User: The target is an AlpA family phage regulatory protein from Betaproteobacteria: MKPHDTTGKPIKITDAQAGILATYGALPATGYVRLSDLRPIIPLSDSSIWRRVKAGTFPAPVKLSERVTAWKAEDIRQWLDEQGQAA

The starting design is an 81-residue minibinder: SWVDDTIDLAREIDDISFLIVMLDNTEEPKVFKQLLKQIILLRDKGATKENIDSLRWFWLETEDPDLKKAARKAYEEVKNQ

In silico complex, binder last:
């Protein structure tokens, strides 16, 4: 069951692909995104994202300044493409 | 909950730099405080100057009084190591 889906319907690969395509419209081709920007795009909880970053199975964010850490949009896009191909 | 799961993860991390990355991307006060607590627990492993500067930044820029106090404590504990 999806973490936030109260309907109980499983996520089909087709539904995930549709969400990825809509999300790509909001994800810039280049540039940087924060964790808050990823939440509506990535079907993982914050803890799952961090566990995957630690394990090397989700892109690591980069440090832009002392206060700002963010993900390269290209790295997120590549990860999303890899998930769609796993089907 | 994802908050509780993130708190559990924070306790498993032994890398101050990774904890600071998480700290920069957390909006949940319980997670923020747990990350700072873990950073303090790891202070004797050696923090870089960048780590210390980041903690000072969090202390000075955090507006919530409880979170600001926690960030100040982490900065002072790590710096004095």
């Amino acid at each position: 069951m999806k973490p936030h889906d109260t309907t109980g319907k499983p996520i089909k690969i087709t539904d995930a692909q549709a969400g990825i395509l809509a999300t790509y419209g909001a994800l810039p081709a280049t540039g940087y995104v924060r964790l808050s920007d990823l939440r509506p795009i990535i079907p993982l909880s914050d803890s799952s994202i961090w566990r995957r970053v630690k394990a090397g199975t989700f892109p690591a964010p980069v440090k832009l300044s002392e206060r700002v850490t963010a993900w390269k949009a290209e790295d997120i896009r590549q990860w999303l493409d890899e998930q769609g191909q796993a089907a | 909950s994802w908050v509780d799961d993130t708190i559990d993860l924070a306790r498993e991390i032994d890398d101050i730099s990774f904890l600071i990355v998480m700290l920069d991307n957390t909006e949940e006060p319980k997670v923020f405080k747990q990350l700072l607590k873990q950073i303090i627990l790891l202070r004797d492993k050696g923090a870089t100057k960048e780590n210390i500067d980041s903690l000072r930044w969090f202390w000075l820029e955090t507006e919530d009084p409880d979170l600001k106090k926690a960030a100040r404590k982490a900065y002072e504990e790590v710096k004095n190591q």

What does the site look like?

Model: The target offers a helical patch around W50, R51 and K54, beside strands and loops carrying K63, E66, R67 and T69. Binder helix 1 meets the first region, helix 4 meets the second, and helix 2 spans both. Every structure and binding outcome here comes from computation, with no experimental measurement behind it.

User: Binder E12 forms a salt bridge with target R51, while binder E50 and S54 meet target K63 through a salt bridge and a hydrogen bond. What does E12R+E50Q+S54A do?

Model: It ranks lower, so the starting design remains the parent, the best design so far. The model cannot place this mutant reliably. Repulsion from target R51 and lost bonds to K63 are plausible causes, but their effects cannot be separated.

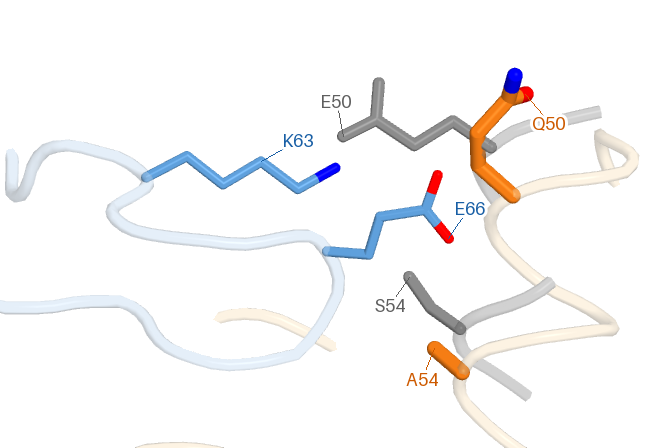
E50Q and S54A near target K63 and E66, with old side chains gray, new ones orange and target residues blue. The close-ups each come from a single predicted structure, whose polar contacts are dashed; the discussion ignores those that don't recur across predictions.

User: Binder N25 hydrogen-bonds to the target backbone at L35 and T69 and lies against L35, W50 and W71. What about N25K?

Model: By the model, it is far less likely to bind, and no dependable arrangement emerges. A long, charged lysine probably cannot reproduce the short amide's backbone bonds.

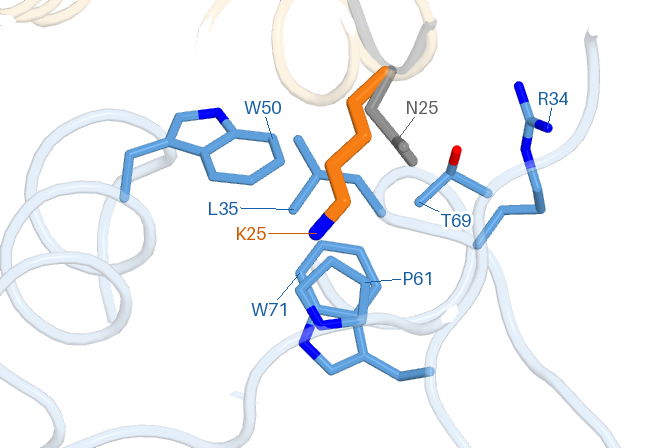
N25K laid onto the parent's pose, among target L35, W50, T69 and W71.

User: Binder V21 rests against target W50, P61 and T69. How does V21A fare?

Model: It ranks far higher and becomes the parent. A21 still touches target W50 and T69, and binder F18 now reaches W50, although binder E50 loses its salt bridge to target K63. The smaller side chain may let helix 2 settle more snugly against the tryptophan.

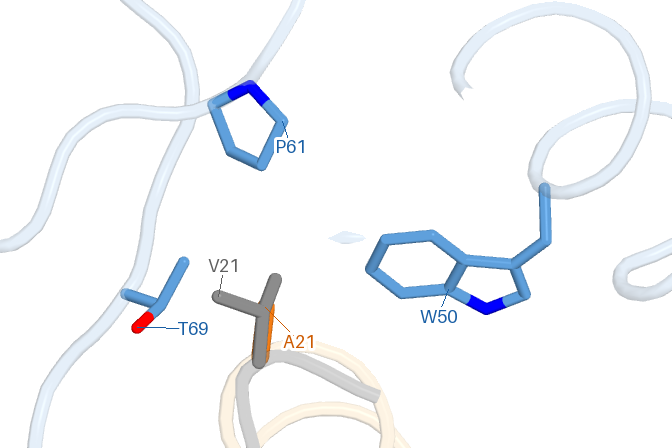
V21A beside target W50, P61 and T69.

User: And F58I, where the binder's phenylalanine leans on target R67?

Model: That is predicted to strengthen binding and is carried forward. I58 keeps the contact, while binder D24 leaves target R34 to pair with K63 and lie against R67. The more compact isoleucine may make room for that rearrangement.

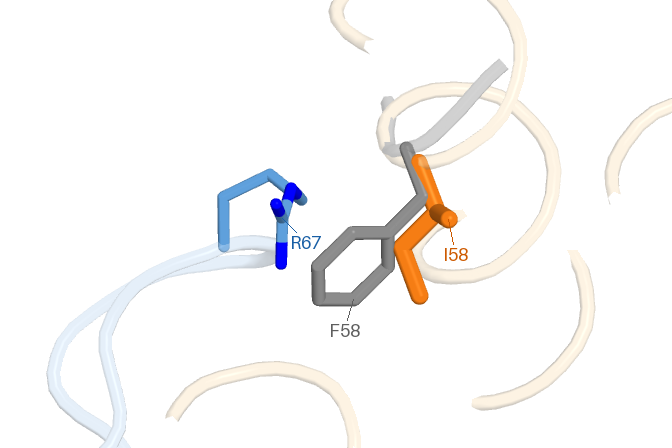
F58I next to target R67.

User: Binder D24 now has salt bridges to target K63 and R67 and a hydrogen bond to T69. What happens with D24Y?

Model: Predicted binding weakens sharply. Tyrosine touches target R67 and T69 and bonds to the E66 backbone, but the salt bridges vanish, and binder A21 and I58 lose contacts. The ring seems a poor substitute for a negative charge between basic residues.

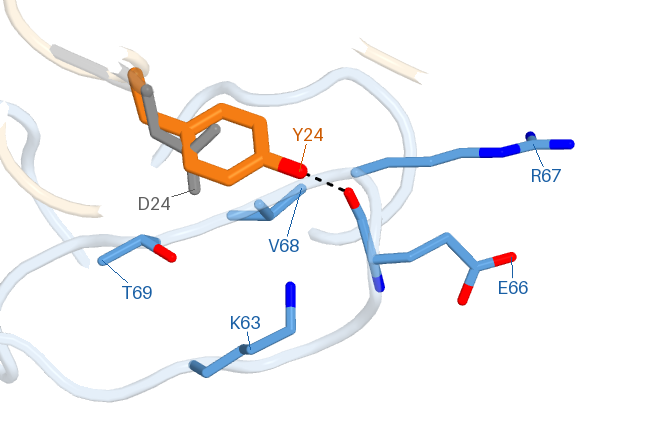
D24Y with target K63, E66, R67 and T69.

User: D24N+N25Y+I58M changes that aspartate, the asparagine bonded to the target backbone, and the isoleucine on target R67. Where does it rank?

Model: Far lower than the parent. N24 hydrogen-bonds to target R67 without any salt bridge, and M58 still touches R67. Y25 spreads over target R34, L35, W50 and W71, keeping the backbone bond to T69 but losing the one to L35. The added surface may not repay the lost polar contacts, though no single mutation can be blamed.

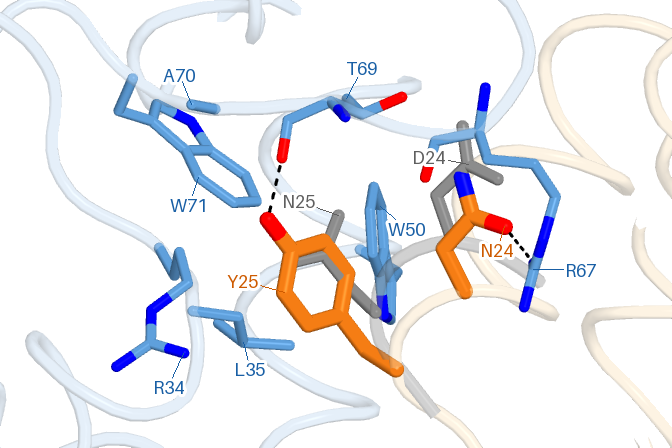
N25Y and D24N among target R34, L35, W50, R67 and T69.

User: Binder A21 sits on target W50 and T69, binder L23 grazes target R67, and binder E61 forms a salt bridge with that arginine. What about A21Y+L23Y+E61K?

Model: The mutant ranks far lower, with no trustworthy placement. Crowding at position 21 would fit alanine's advantage over valine, but the other tyrosine or the reversed charge could also contribute.

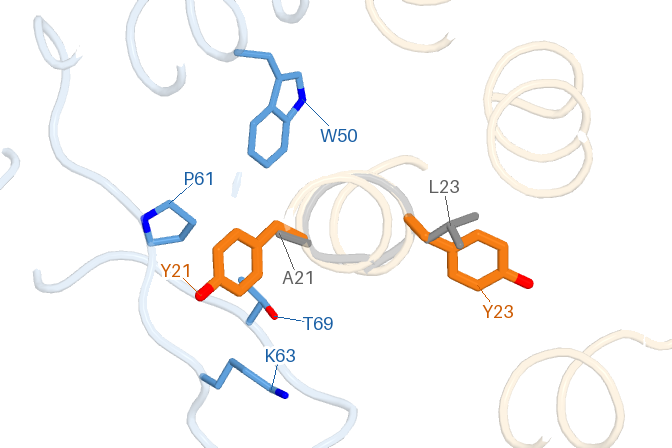
A21Y and L23Y near target W50, P61, K63 and T69.

User: Binder S54 hydrogen-bonds to target K63 and the backbone of E66. What does S54A do alone?

Model: It is predicted to diminish binding greatly. Alanine only brushes those residues, and binder D24 swings from target K63 back to R34. The serine hydroxyl appears to hold this polar network in register.

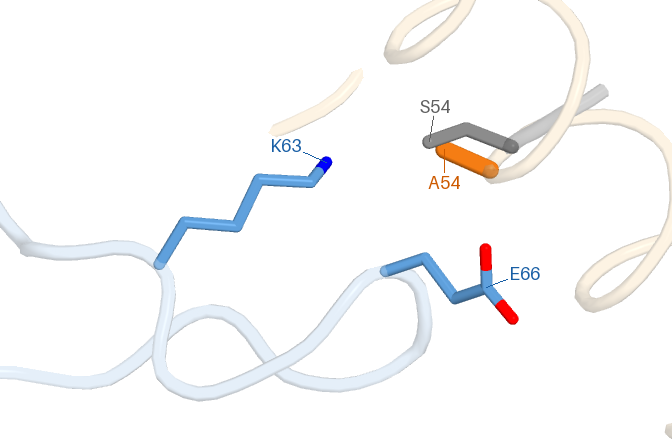
S54A beside target K63 and E66.

User: Binder D53 lies near target E66, another negative charge. How does D53K compare?

Model: It ranks about the same, so the parent stays. Lysine does form a salt bridge with target E66, but perhaps that pairing gains little over contact with water.

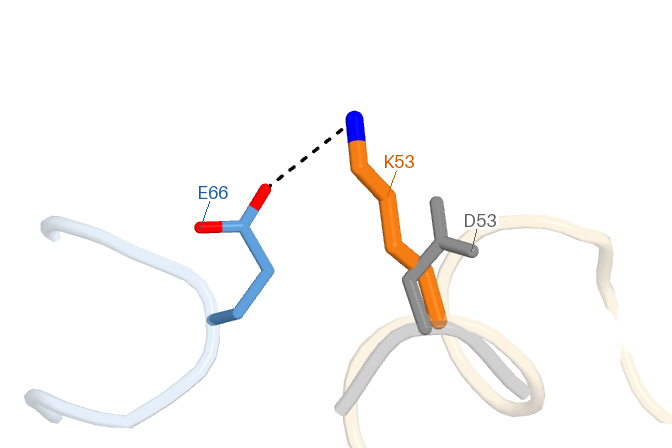
D53K next to target E66.

User: What about D24E, lengthening the acid that meets target K63, R67 and T69?

Model: Predicted binding is essentially unchanged, and D24 is retained. Glutamate keeps the salt bridge to target K63 and hydrogen bonding to T69, while giving up R67. This suggests that either acid can serve here.

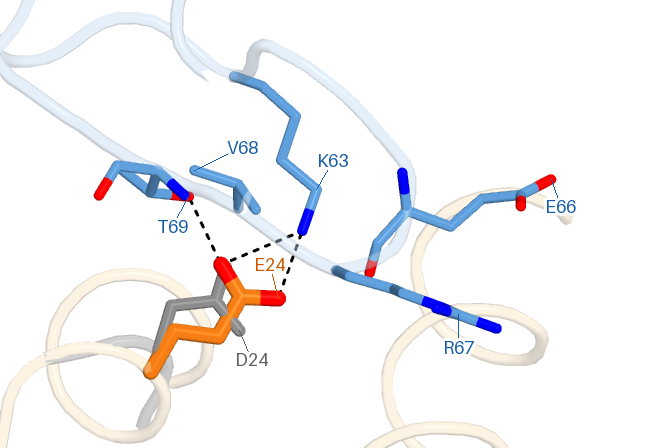
D24E with target K63, R67 and T69.

User: Binder D8 skims target R51, binder E50 touches target K63, and binder S54 bonds to K63 and the E66 backbone. What comes of D8A+E50D+S54Q?

Model: The model finds it much less likely to bind. A8 remains peripheral, D50 gains a salt bridge to target K63, and Q54 turns toward target R67 and T69. Binder D24 loses its bridges to K63 and R67. Glutamine may be displacing it, though the combination leaves the cause open.

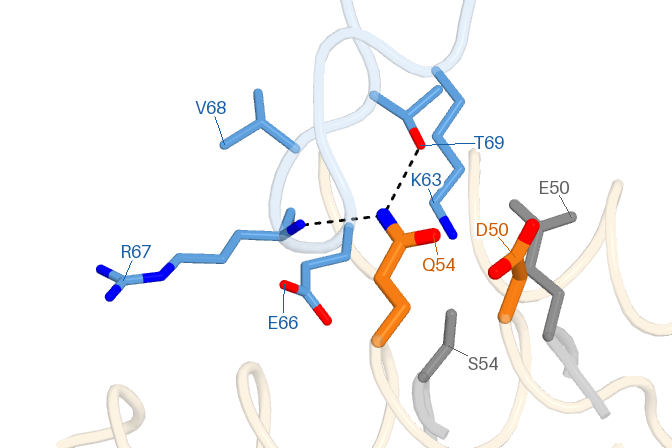
S54Q and E50D among target K63, E66, R67 and T69.

User: E12D shortens the binder acid paired with target R51. What is the outcome?

Model: It ranks level with the parent and is not adopted. D12 loses the salt bridge and only just reaches target K54, so that bridge seems dispensable.

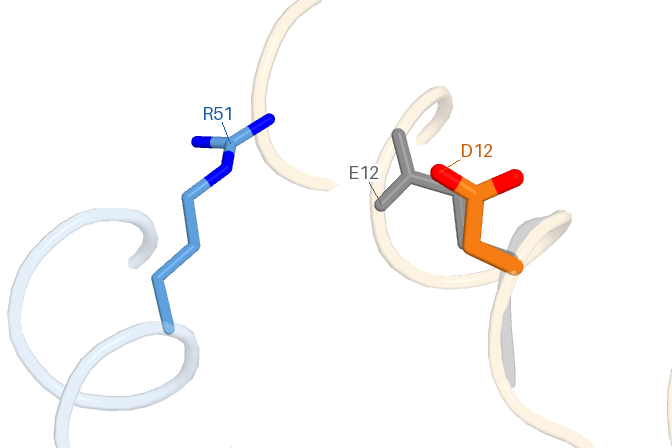
E12D near target R51.

User: Binder T6 grazes target S47, binder F18 covers target W50, V53 and K54, and binder S54 bonds to target K63 and E66. How about T6L+F18Q+S54H?

Model: Together they are predicted to weaken binding substantially. L6 meets target D46 and S47. Q18 bonds to the target's W50 backbone but no longer lies against W50 or V53. H54 keeps the E66 backbone bond without the hydrogen bond to K63, and binder D24 loses its K63 bridge. Either reduced hydrophobic cover or the disturbed network could be responsible.

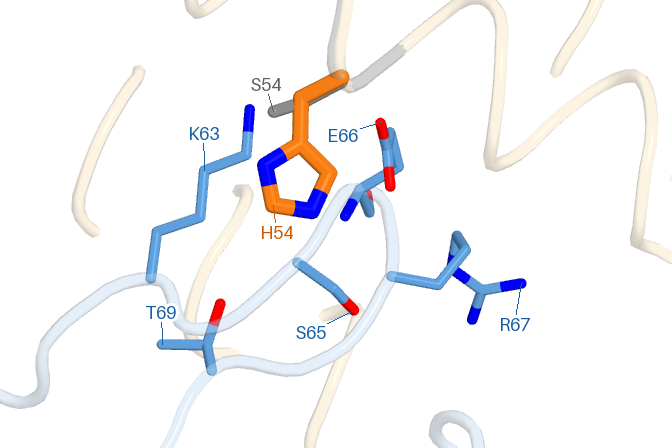
S54H near target K63, E66 and R67, with the parent laid onto the mutant's pose.

User: Binder L9 lies on target W50 and R51, binder D24 bridges target K63 and R67, and binder D53 neighbors target E66. What does L9W+D24Y+D53Y give?

Model: A far lower rank, and a complex too uncertain to read contacts from. D24Y was very costly alone and may suffice to explain this, so little can be concluded about the other mutations.

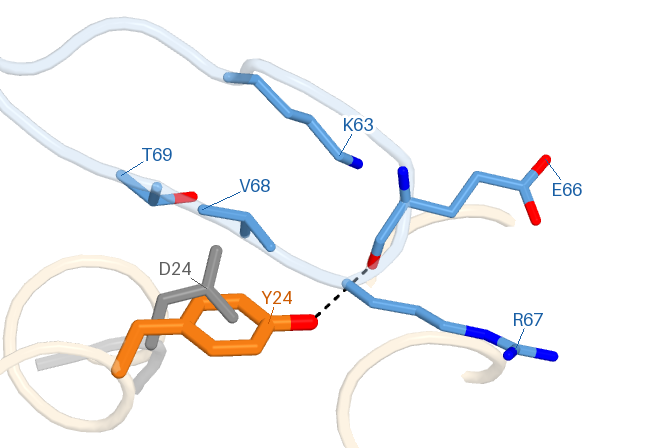
D24Y shown with target K63, E66, R67, V68 and T69.

User: Binder M22 also touches target W50. What about M22Q?

Model: Binding becomes far less likely by the model, which finds no convincing way to seat the mutant. Glutamine is similar in size but polar, suggesting that the tryptophan needs a nonpolar neighbor here.

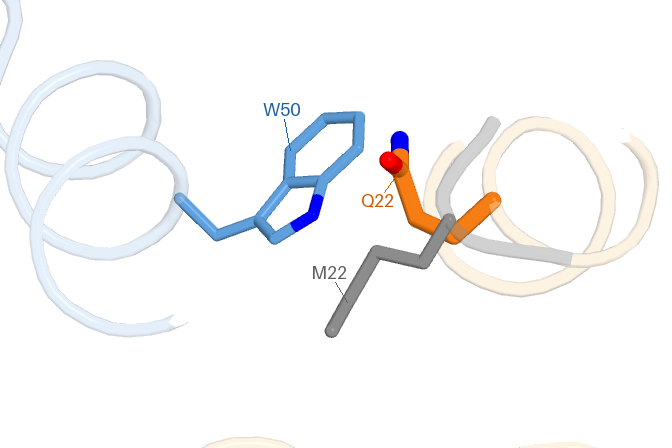
M22Q laid onto the parent's pose, beside target W50.

User: And D24S, at the aspartate contacting target K63, R67 and T69?

Model: It ranks lower. Serine scarcely reaches target R67 and T69, and binder I58 loses its contact with R67. Alongside the tyrosine and glutamate results, this points to a preference for a carboxylate.

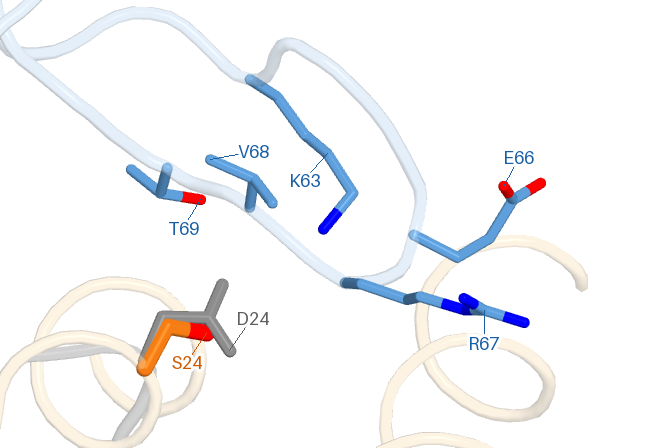
D24S with target K63, R67 and T69.

User: Binder W2 rests on target D46, binder W57 on target E66 and R67, and binder E61 pairs with R67. How does W2D+W57A+E61S do?

Model: It is predicted to boost binding and becomes the parent. D2 hydrogen-bonds to target S45 and S47 and the backbone of D46 and S47, despite D46's like charge. A57 touches target E66, and S61 hydrogen-bonds to target R67. Aspartate suits the exposed backbone amides at the start of a helix, which may explain the gain, but none of these mutations is tested alone.

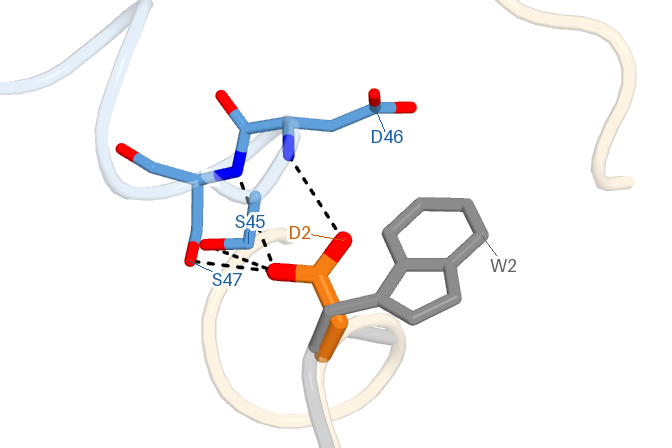
W2D beside target S45, D46 and S47.

User: Binder T6 makes only glancing contact with target D46 and S47. What does T6L do by itself?

Model: The rank hardly moves, and threonine stays. Leucine lies against both residues, while binder D2 loses some contact with target S45. Extra hydrophobic bulk probably offers little on this polar patch.

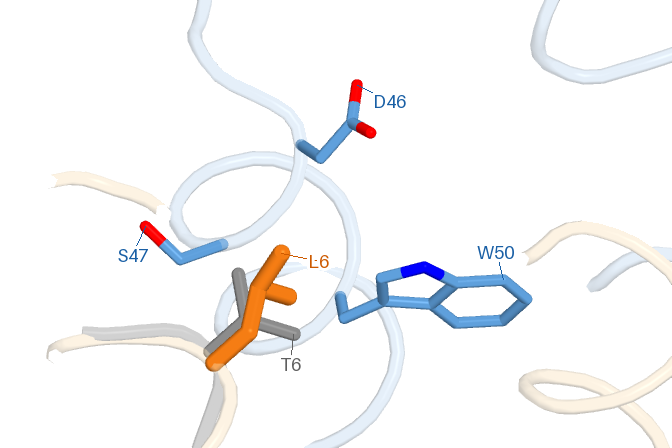
T6L near target D46, S47 and W50.

User: What about F18Y, at the ring covering target W50, V53 and K54?

Model: By the model, it is about as likely to bind as the parent, which is kept. Tyrosine preserves those contacts and adds hydrogen bonds to the target backbone at W50 and K54. The ring apparently does most of the work.

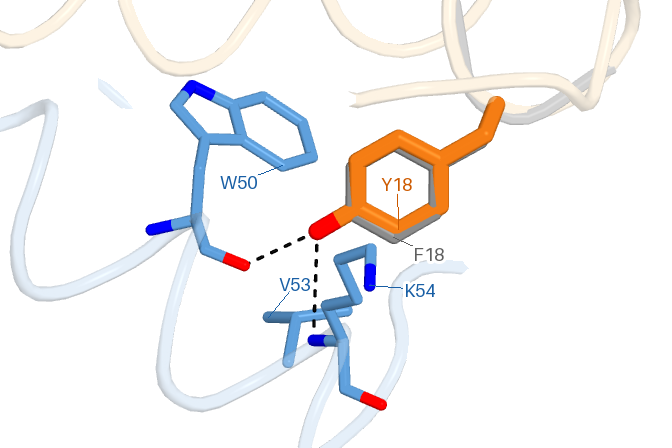
F18Y against target W50, V53 and K54.

User: Which design ranks highest overall?

Model: The one carrying W2D+V21A+W57A+F58I+E61S, which ranks far higher than the start and has a confidently predicted interface: SDVDDTIDLAREIDDISFLIAMLDNTEEPKVFKQLLKQIILLRDKGATKENIDSLRAIWLSTEDPDLKKAARKAYEEVKNQ

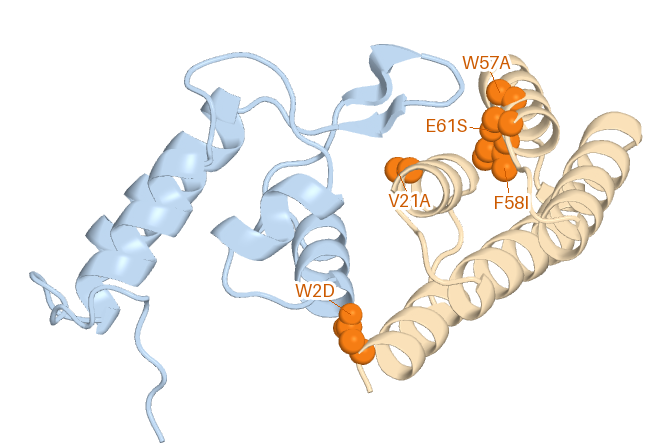
The final complex, with the target pale blue, the binder pale orange and side chains that differ from the start as orange spheres.

User: What does this target want from a binder?

Model: Around target W50, the predictions favor a close, largely nonpolar fit from binder helix 2: a small alanine at 21, a hydrophobic methionine at 22, and phenylalanine or tyrosine at 18. Beside them, they favor N25 bonding to the target backbone.

Facing target K63, R67 and T69, they favor an acid at binder position 24, serine at 54, and isoleucine over phenylalanine at 58. Binder D2, A57 and S61 are favored as a set. Gaining a salt bridge at binder position 53, losing one at 12, or adding bulk at 6 makes little predicted difference.

The changes to avoid, by the model, are enlarging binder residue 21, making 22 polar, removing the charge at 24, putting lysine at 25, and taking the hydroxyl from 54.